A surface that sets clusters of arginines beside a patch of aliphatic and aromatic side chains poses two chemical problems at once: a binder has to accommodate concentrated positive charge and fit against nonpolar groups close by. The surface here belongs to a Brix domain-containing protein from the TACK group of archaea, and the binder is a nanobody (VHH). All structures and outcomes below come from computation, and no affinity has been measured.

Target sequence: MTILITTSRRTNQRTRRLAKELSWVIPFSIKINRGHMSLDDLRRLMYVKGFSKLIIITSRRGNPCTINFLYPSLKKFEYFLTLEIVGLKLQVDSKTHTILNEIQLRYIGGDKRIFEKLKTFIGEYLYDPLRKNGIKGYLSIREGEGHTILQFEDMDGEPIYPLLKVVLMRNELWC

Starting nanobody: QVQLQESGGGLVQPGGSLRLSCAASGTIIRDNVMGWYRQAPGKERELVASILDDDLAKYAESVEGRFTISRDNVKNTLYLQMNSLKPEDTAMYYCRDLDSDSWGQGTQVTVSS

Predicted structure:
């Protein structure tokens, strides 16, 4: 089933770039520009085009802020997981351009709740043989200092970006 | 420049209701991530409710089922409907535009018999 990746309507170049790079490294995902589309417009597009899952990335002060994992229902979207982004490195920052057509999710450390929810939402193993120029890799969940690291890697264990440092969204602060 | 003006606070008995308003200028709130925060004396400011987009809202556990965030895009105004108020809801309530990180001056809500 295909994941749609987009941003909030008010957004910026770096947030749109994160959405695009995520679409390169998550098989069966597609990034679209949000434009002026409402959530109802998105839900209808998803129904017509066969998308079953939505990722929305928000911003604050020109930087990515939260990543929201959502399921469509009859009349609205329902939150499944919200992560606060506390650190980020993009392919553009490292001057790389990598596409993954096959990933295995694996837990090495960090917040187990994040791993279990990502496994449910994305899948533990994904392979899209039709994705051109893609290679095989991992999405590794690792422990960081006060956060969890979402790290894509190639088969040799070398980093593939984006790399995300995240926490479960806290009730007391928002970014 | 973004300006936010809260109103609708006051003194209310436990179990009562209030509706807070936040009139915005200098931005079109329809496109923004907006939120309500509160701060009780001696405590840190905390998120009460946020509205990410149209009908996508998130609430603090302590207010879920009792409070409703909404907005009127014609009036460019954010609302917080507060029902079944409790003494622990007593606080200064602030409107925030998360995209610009702008805050209002706040409106006091006091829940007391």
């Amino acid at each position: 089933m295909t994941i749609l990746i987009t941003t909030s309507r008010r957004t910026n170049q770096r947030t749109r770039r994160l959405a695009k790079e995520l679409s390169w490294v998550i098989p069966f995902s597609i990034k679209i520009n949000r434009g002026h589309m409402s959530l109802d417009d998105l839900r209808r597009l998803m129904y017509v085009k066969g998308f079953s899952k939505l990722i929305i990335i928000t911003s604050r002060r020109g930087n990515p802020c939260t990543i929201n994992f959502l399921y469509p229902s009859l009349k609205k979207f329902e939150y499944f997981l919200t992560l606060e982004i506390v650190g980020l490195k993009l392919q553009v920052d490292s001057k790389t351009h990598t596409i993954l057509n096959e990933i295995q999710l694996r837990y090495i450390g960090g917040d187990k709740r994040i791993f279990e929810k990502l496994k449910t939402f994305i899948g533990e193993y994904l392979y899209d043989p039709l994705r051109k120029n893609g290679i095989k890799g991992y999405l590794s969940i690792r422990e960081g200092e006060g956060h969890t690291i979402l790290q894509f890697e190639d088969m040799d264990g070398e980093p593939i970006y984006p790399l995300l440092k995240v926490v479960l969204m806290r009730n007391e602060l928002w970014c | 420049q973004v300006q936010l003006q809260e109103s609708g606070g006051g003194l209310v008995q436990p179990g009562g209701s209030l509706r807070l308003s936040c009139a915005a200028s200098g931005t079109i709130i329809r496109d923004n991530v907006m939120g309500w925060y509160r701060q009780a004396p001696g405590k840190e400011r905390e998120l009460v409710a946020s509205i990410l987009d149209d009908d996508l809202a998130k609430y603090a556990e302590s207010v879920e089922g009792r409070f409703t965030i909404s907005r009127d895009n014609v009036k460019n105004t954010l609302y917080l409907q507060m029902n079944s108020l409790k003494p622990e809801d007593t606080a200064m309530y602030y409107c925030r535009d998360l995209d610009s990180d702008s805050w209002g001056q706040g409106t006091q809500v006091t829940v007391s018999s």

Numbering is sequential along each chain and follows no antibody scheme. Each step mutates the incumbent, meaning the best design so far, and is compared with it.

At the start, the binder's D31, D53 and D54 form salt bridges with target R9, and its D101 pairs with target R60 and R61. Binder L56 rests against target L39, L70 and Y79.

Step 1. When it comes to S50->D + D55->E, both in CDR2, predicted binding gets much worse. Binder S50 has no consistent contact and D55 only grazes target L39, while the variant cannot be placed reliably. Extra acid looks reasonable near a basic surface, but neither position has an arginine partner. The contacts do not reveal which mutation is responsible.

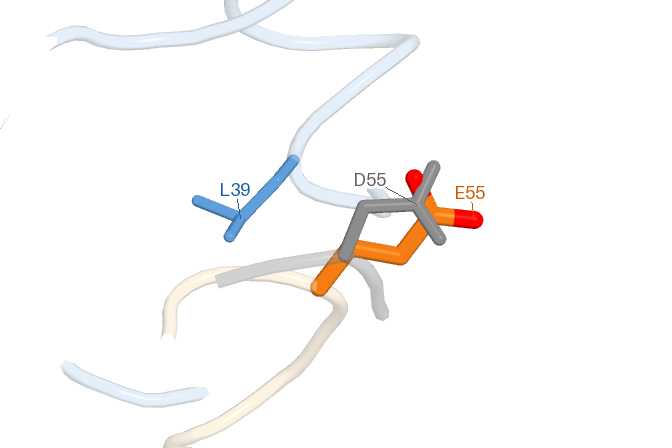
D55->E beside target L39, with the old side chain in gray, the new one in orange and target residues in blue. Each close-up shows one of several predicted models, with close polar atoms joined by dashes; the description keeps to bonds found in a majority of the models.

Step 2. M34->L greatly weakens predicted binding. This CDR1 methionine makes no lasting contact with the target, yet the leucine variant has no dependable binding mode. The position usually faces a nanobody's core, so a branched side chain may disturb the loop's support.

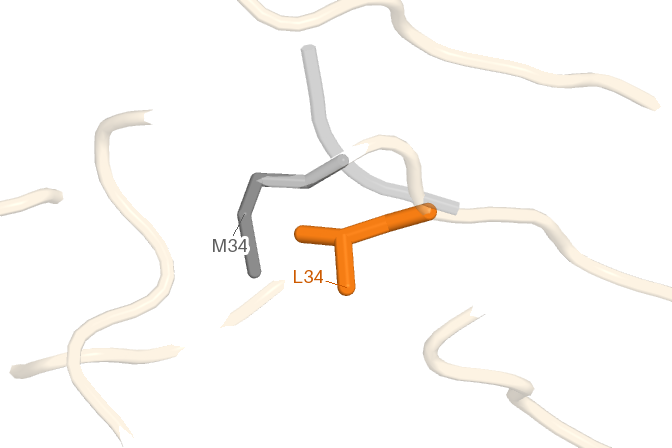
M34->L, with no target residue near enough to draw.

Step 3. With L52->P, the modelled association seems to deteriorate sharply. The CDR2 leucine lies against T58 on a target strand, and with proline no clear pose emerges. Proline shortens the side chain, removes the backbone NH and restricts the backbone, which may unsettle the neighbouring D53 and D54.

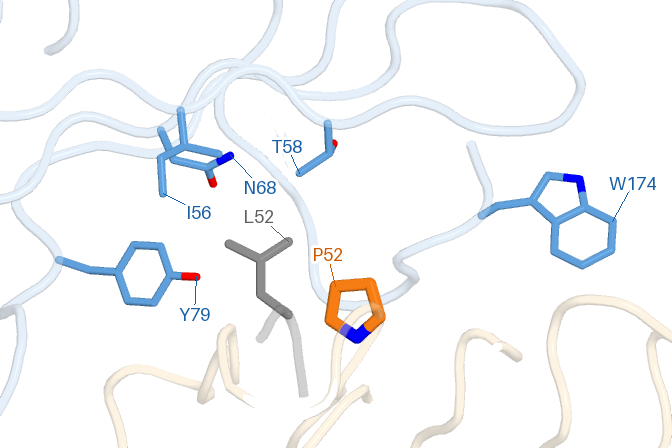
L52->P with target I56, T58, N68, Y79 and W174.

Step 4. Should the binder carry D31->V + D54->R, its predicted affinity will fall steeply. Both aspartates pair with target R9, and D31 in CDR1 also shares a backbone hydrogen bond with target R10. The variant's placement is uncertain. Removing both acids and adding a positive charge plausibly makes this arginine loop a poor partner.

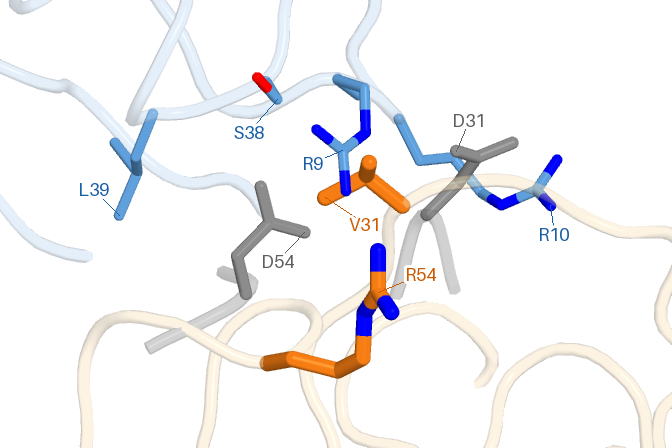
D31->V + D54->R laid onto the earlier pose, with target R9, R10, S38 and L39.

Step 5. As for L56->Y + R96->K, computed binding gets far worse. Binder L56 in CDR2 sits among target L39, L70 and Y79, while R96 in CDR3 is near the like-charged target R60. No trustworthy complex results. Tyrosine may be too bulky for the leucine's place, and lysine keeps the positive charge, but their effects cannot be separated.

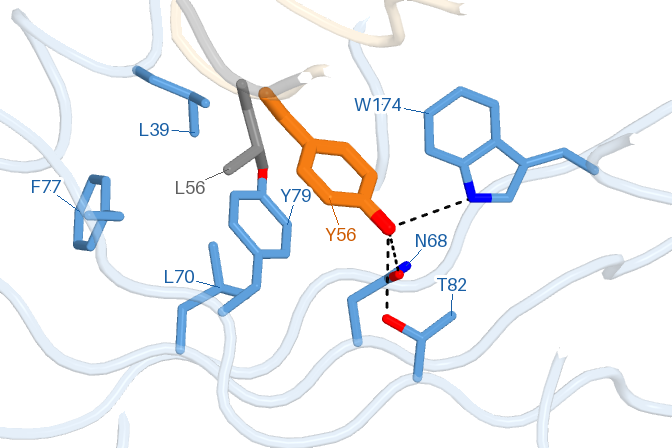
L56->Y among target L39, N68, L70, F77, Y79, T82 and W174.

Step 6. V33->A weakens predicted binding by a wide margin. The CDR1 valine only brushes target T58, and the alanine variant finds no convincing pose. So light a contact hardly explains the loss, and valine may also help shape the loop.

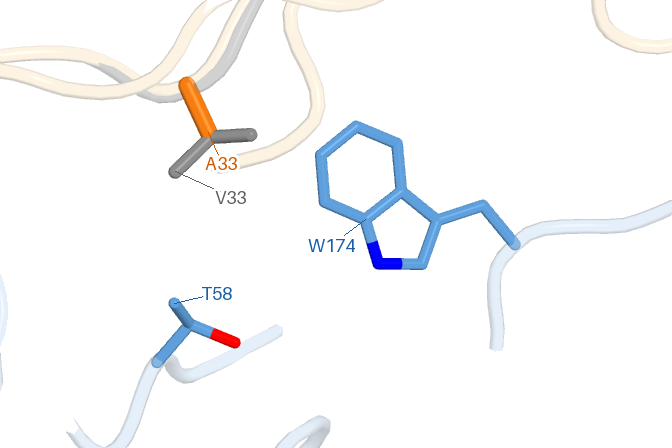
V33->A laid onto the earlier pose, with target T58 and W174.

Step 7. With N32->E, the modelled association seems to improve greatly. The CDR1 asparagine hydrogen-bonds to target R10, whereas glutamate lies along that arginine and forms a salt bridge with it. Added reach and a complementary charge probably account for the gain.

Elsewhere, binder D31 stops resting on R10, while binder Y37, L56 and L98 gain contacts with target L173, F77 and C65, respectively. The whole interface appears to settle. This variant becomes the incumbent.

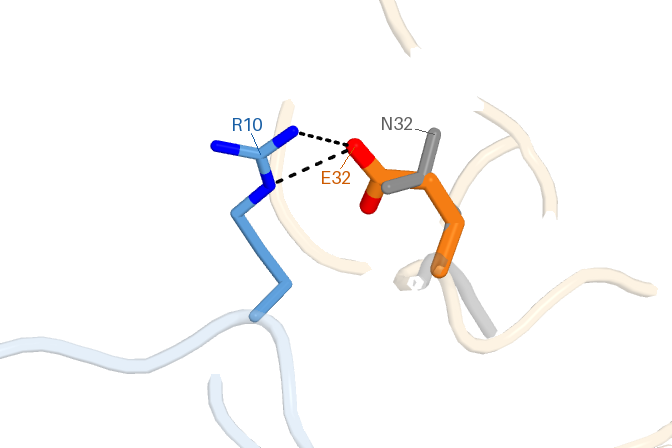
N32->E beside target R10.

Step 8. Should the binder carry D53->G + R96->Y, its computed affinity will drop a long way. Binder D53 bridges target R9 and R34 and leans on L39, but glycine keeps only a faint touch on L39. Tyrosine hydrogen-bonds to target R60, replacing an arginine that faces R60's like charge and bonds to the backbone of target W174.

Despite some new contacts elsewhere, the backbone bond from binder D31 to target R10 also disappears. The lost salt bridges are a likely cause, although neither mutation is tested alone.

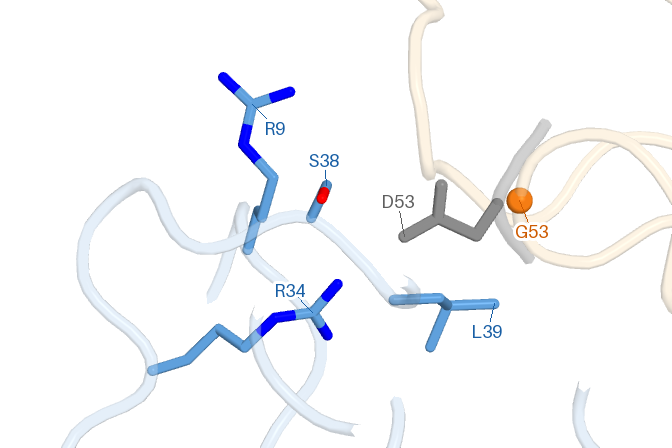
D53->G with target R9, R34, S38 and L39.

Step 9. When it comes to R30->E + K58->P, predicted binding gets much worse. Binder R30 in CDR1 bonds through its backbone to target R9, and glutamate there keeps no regular contact. Proline in CDR2 retains the lysine's contact with target Y79 and adds T82, but the nanobody docks differently. An acid placed near an arginine does not necessarily pair with it.

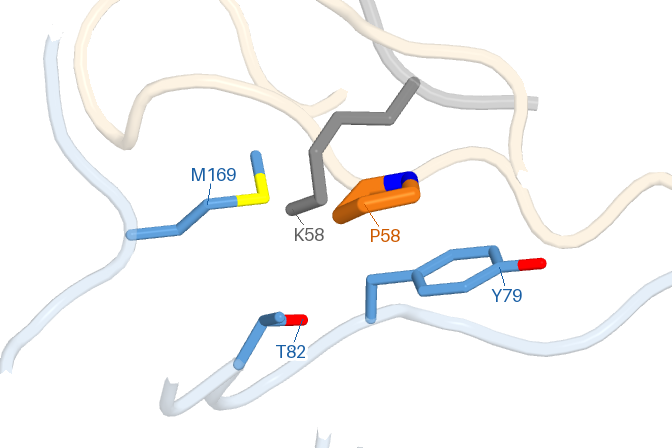
K58->P with target Y79, T82 and M169.

Step 10. V33->I + L52->M substantially weakens predicted binding. In the incumbent, binder V33 rests on target T58 and binder L52 on target I56. The replacements are still hydrophobic, yet the model cannot settle on a pose. Together with steps 3 and 6, this suggests that shape matters against this strand.

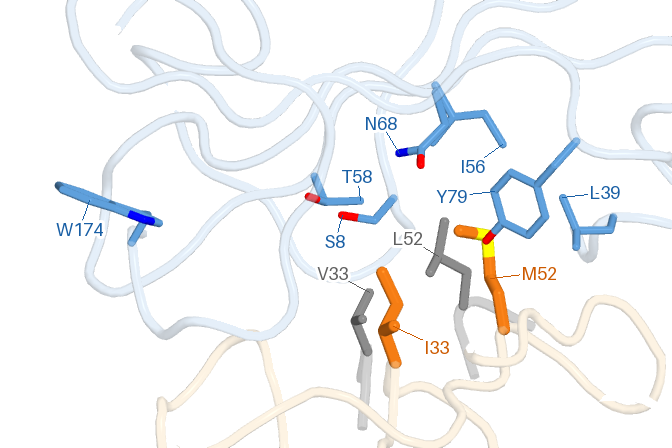
V33->I + L52->M with target S8, L39, I56, T58, N68, Y79 and W174.

Step 11. With E32->Q + R96->K, the modelled association seems to deteriorate badly. Glutamine has glutamate's length but cannot form its salt bridge to target R10, and lysine replaces the arginine that bonds to the backbone of target W174. No reliable pose remains. The result fits a need for charge at binder position 32, though R96->K also appears in the loss at step 5.

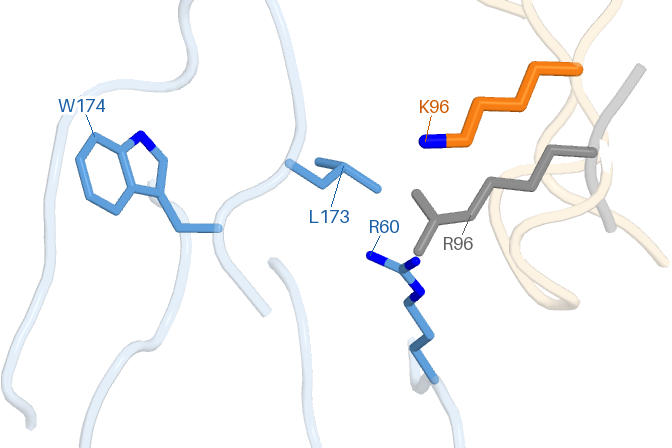
R96->K with target R60, L173 and W174.

Step 12. Should the binder carry K58->P + D101->T, its predicted affinity will fall sharply. Binder D101 in CDR3 forms salt bridges with target R60 and R61, and threonine holds neither. Proline again touches target Y79 and T82 in an altered pose. Both the missing acid and the constrained backbone could contribute.

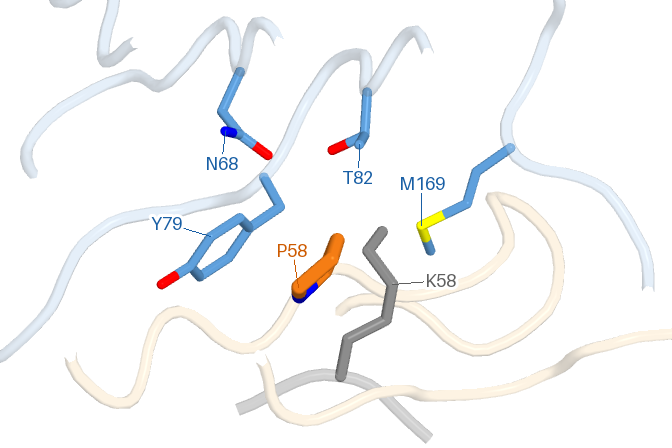
K58->P with target N68, Y79, T82 and M169.

Step 13. As for D31->N + K58->R, computed binding gets better. Asparagine gives up the salt bridge to target R9 but still lies against it and keeps the backbone bond to R10. Arginine preserves the lysine's contact with target Y79, extends to T82 and M169, and hydrogen-bonds to T82.

Elsewhere, framework R71 moves away from the like charge of target R9, and binder R96 loses its bond to target W174. The broad guanidinium group at position 58 may drive the gain, but no variant isolates it. Both mutations enter the incumbent.

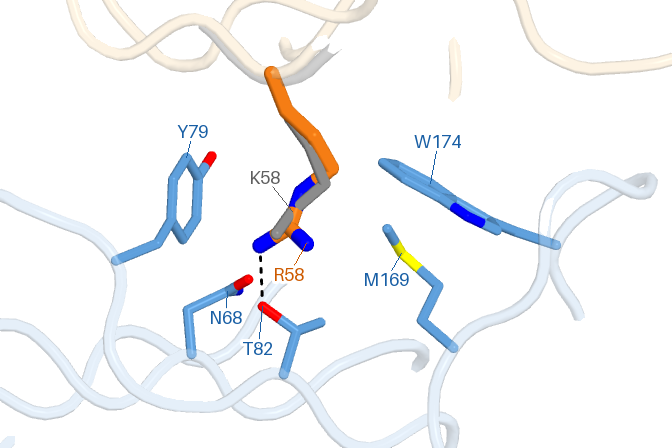
K58->R with target N68, Y79, T82, M169 and W174.

Step 14. D99->K + S100->Y severely weakens predicted binding. Binder D99 in CDR3 pairs with target R10, hydrogen-bonds to S59 and makes a backbone bond with R61. The backbone of binder S100 also bonds to R61. The variant has no well-defined pose, plausibly because it puts positive charge and a bulky ring between arginines.

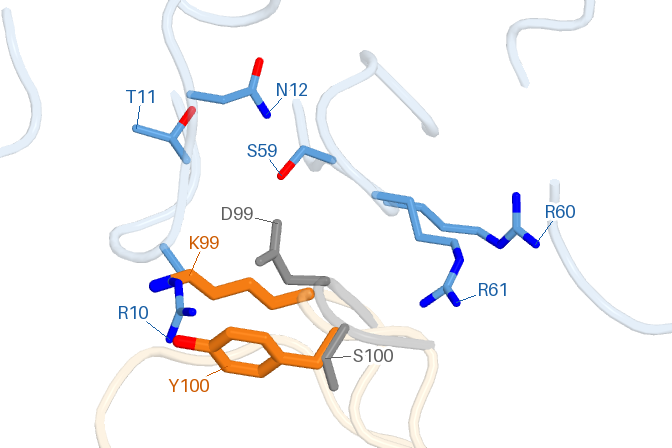
D99->K + S100->Y laid onto the earlier pose, with target R10, T11, N12, S59, R60 and R61.

Step 15. With N31->W + L56->V, the modelled association seems to deteriorate markedly. Tryptophan loses the asparagine's hold on target R9 and its backbone bond to R10, which it only skims. In a changed pose, valine meets target I56, T58 and N68 instead of the leucine's partners L39, L70, F77 and Y79. The ring may be too large, the valine too short, or both.

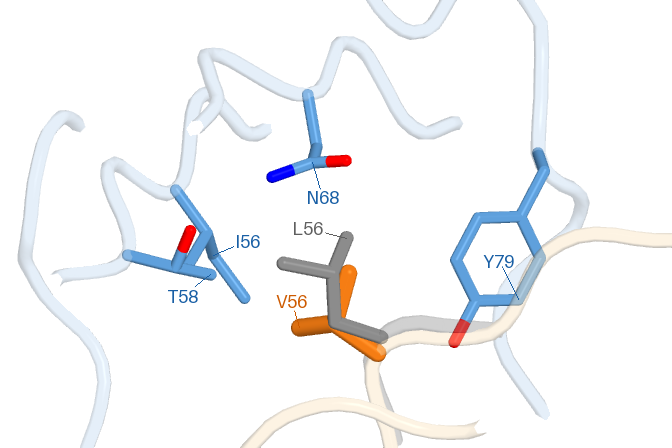
L56->V with target I56, T58, N68 and Y79, the old binder laid onto the new pose.

Step 16. Should the binder carry L56->V + L98->I, its expected affinity will fall far. Binder L56 fills the hydrophobic patch around target L70 and F77, and L98 in CDR3 touches target C65. The variant cannot be docked with any certainty. Both replacements branch close to the backbone, which may spoil the fit that leucine provides.

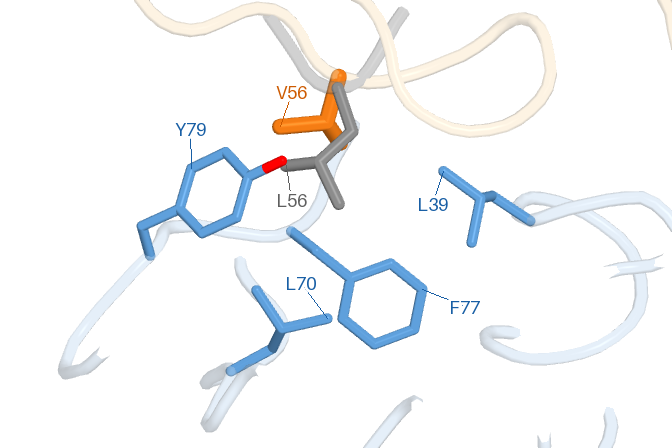
L56->V laid onto the earlier pose, with target L39, L70, F77 and Y79.

Step 17. When it comes to I28->T + D99->E, predicted binding gets better. Neither residue at CDR1 position 28 holds a contact with the target. Glutamate at 99 loses the salt bridge to target R10 but lies along R10, S59 and R60. It keeps the bonds to S59 and R61 and adds hydrogen bonds to the backbone of R61 and G62.

Binder R30 also gains a bond to the backbone of target H36 and binder L98 reaches target R60, although binder R71 is again near target R9. The longer acid probably suits this loop's backbone, but an indirect effect of threonine cannot be excluded. Both mutations are kept.

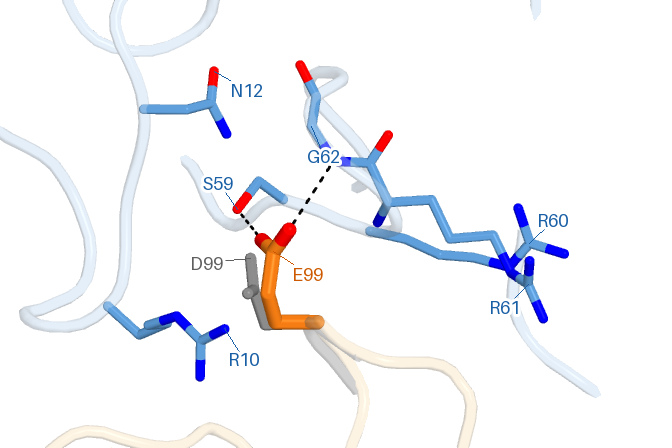
D99->E with target R10, N12, S59, R60, R61 and G62.

The best design overall carries I28->T + D31->N + N32->E + K58->R + D99->E. It is predicted to bind far better than the start, and its interface is modelled with confidence.

Final nanobody: QVQLQESGGGLVQPGGSLRLSCAASGTTIRNEVMGWYRQAPGKERELVASILDDDLARYAESVEGRFTISRDNVKNTLYLQMNSLKPEDTAMYYCRDLESDSWGQGTQVTVSS

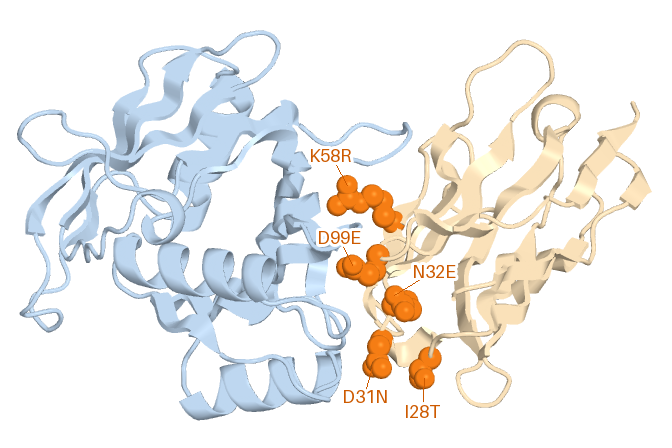
The whole final complex, with the target in pale blue, the binder in pale orange and side chains that differ from the start as orange spheres.

The predictions favor acids placed precisely against the target's arginines: binder E32 at R10, D53 at R9 and R34, and D101 at R60 and R61. Of these, only E32 is supported by a single mutation. They also favor glutamate at binder position 99, reaching the target backbone at R61 and G62. Position 31 can be neutral, with asparagine preserving the backbone bond to target R10.

On the less polar side, they favor binder L56 against target L39, L70, F77 and Y79, with R58 alongside at Y79 and T82. Binder V33 and L52 suit the strand bearing target I56 and T58, binder L98 meets target C65, and M34 is worth keeping despite its lack of contacts.

The predictions disfavor proline in CDR2, positive charge at binder positions 54 and 99, acids without a partner, and changes in the size or branching of the fitted hydrophobic residues. Most of these cautions come from paired mutations, so they are firmer for the combinations than for any one residue.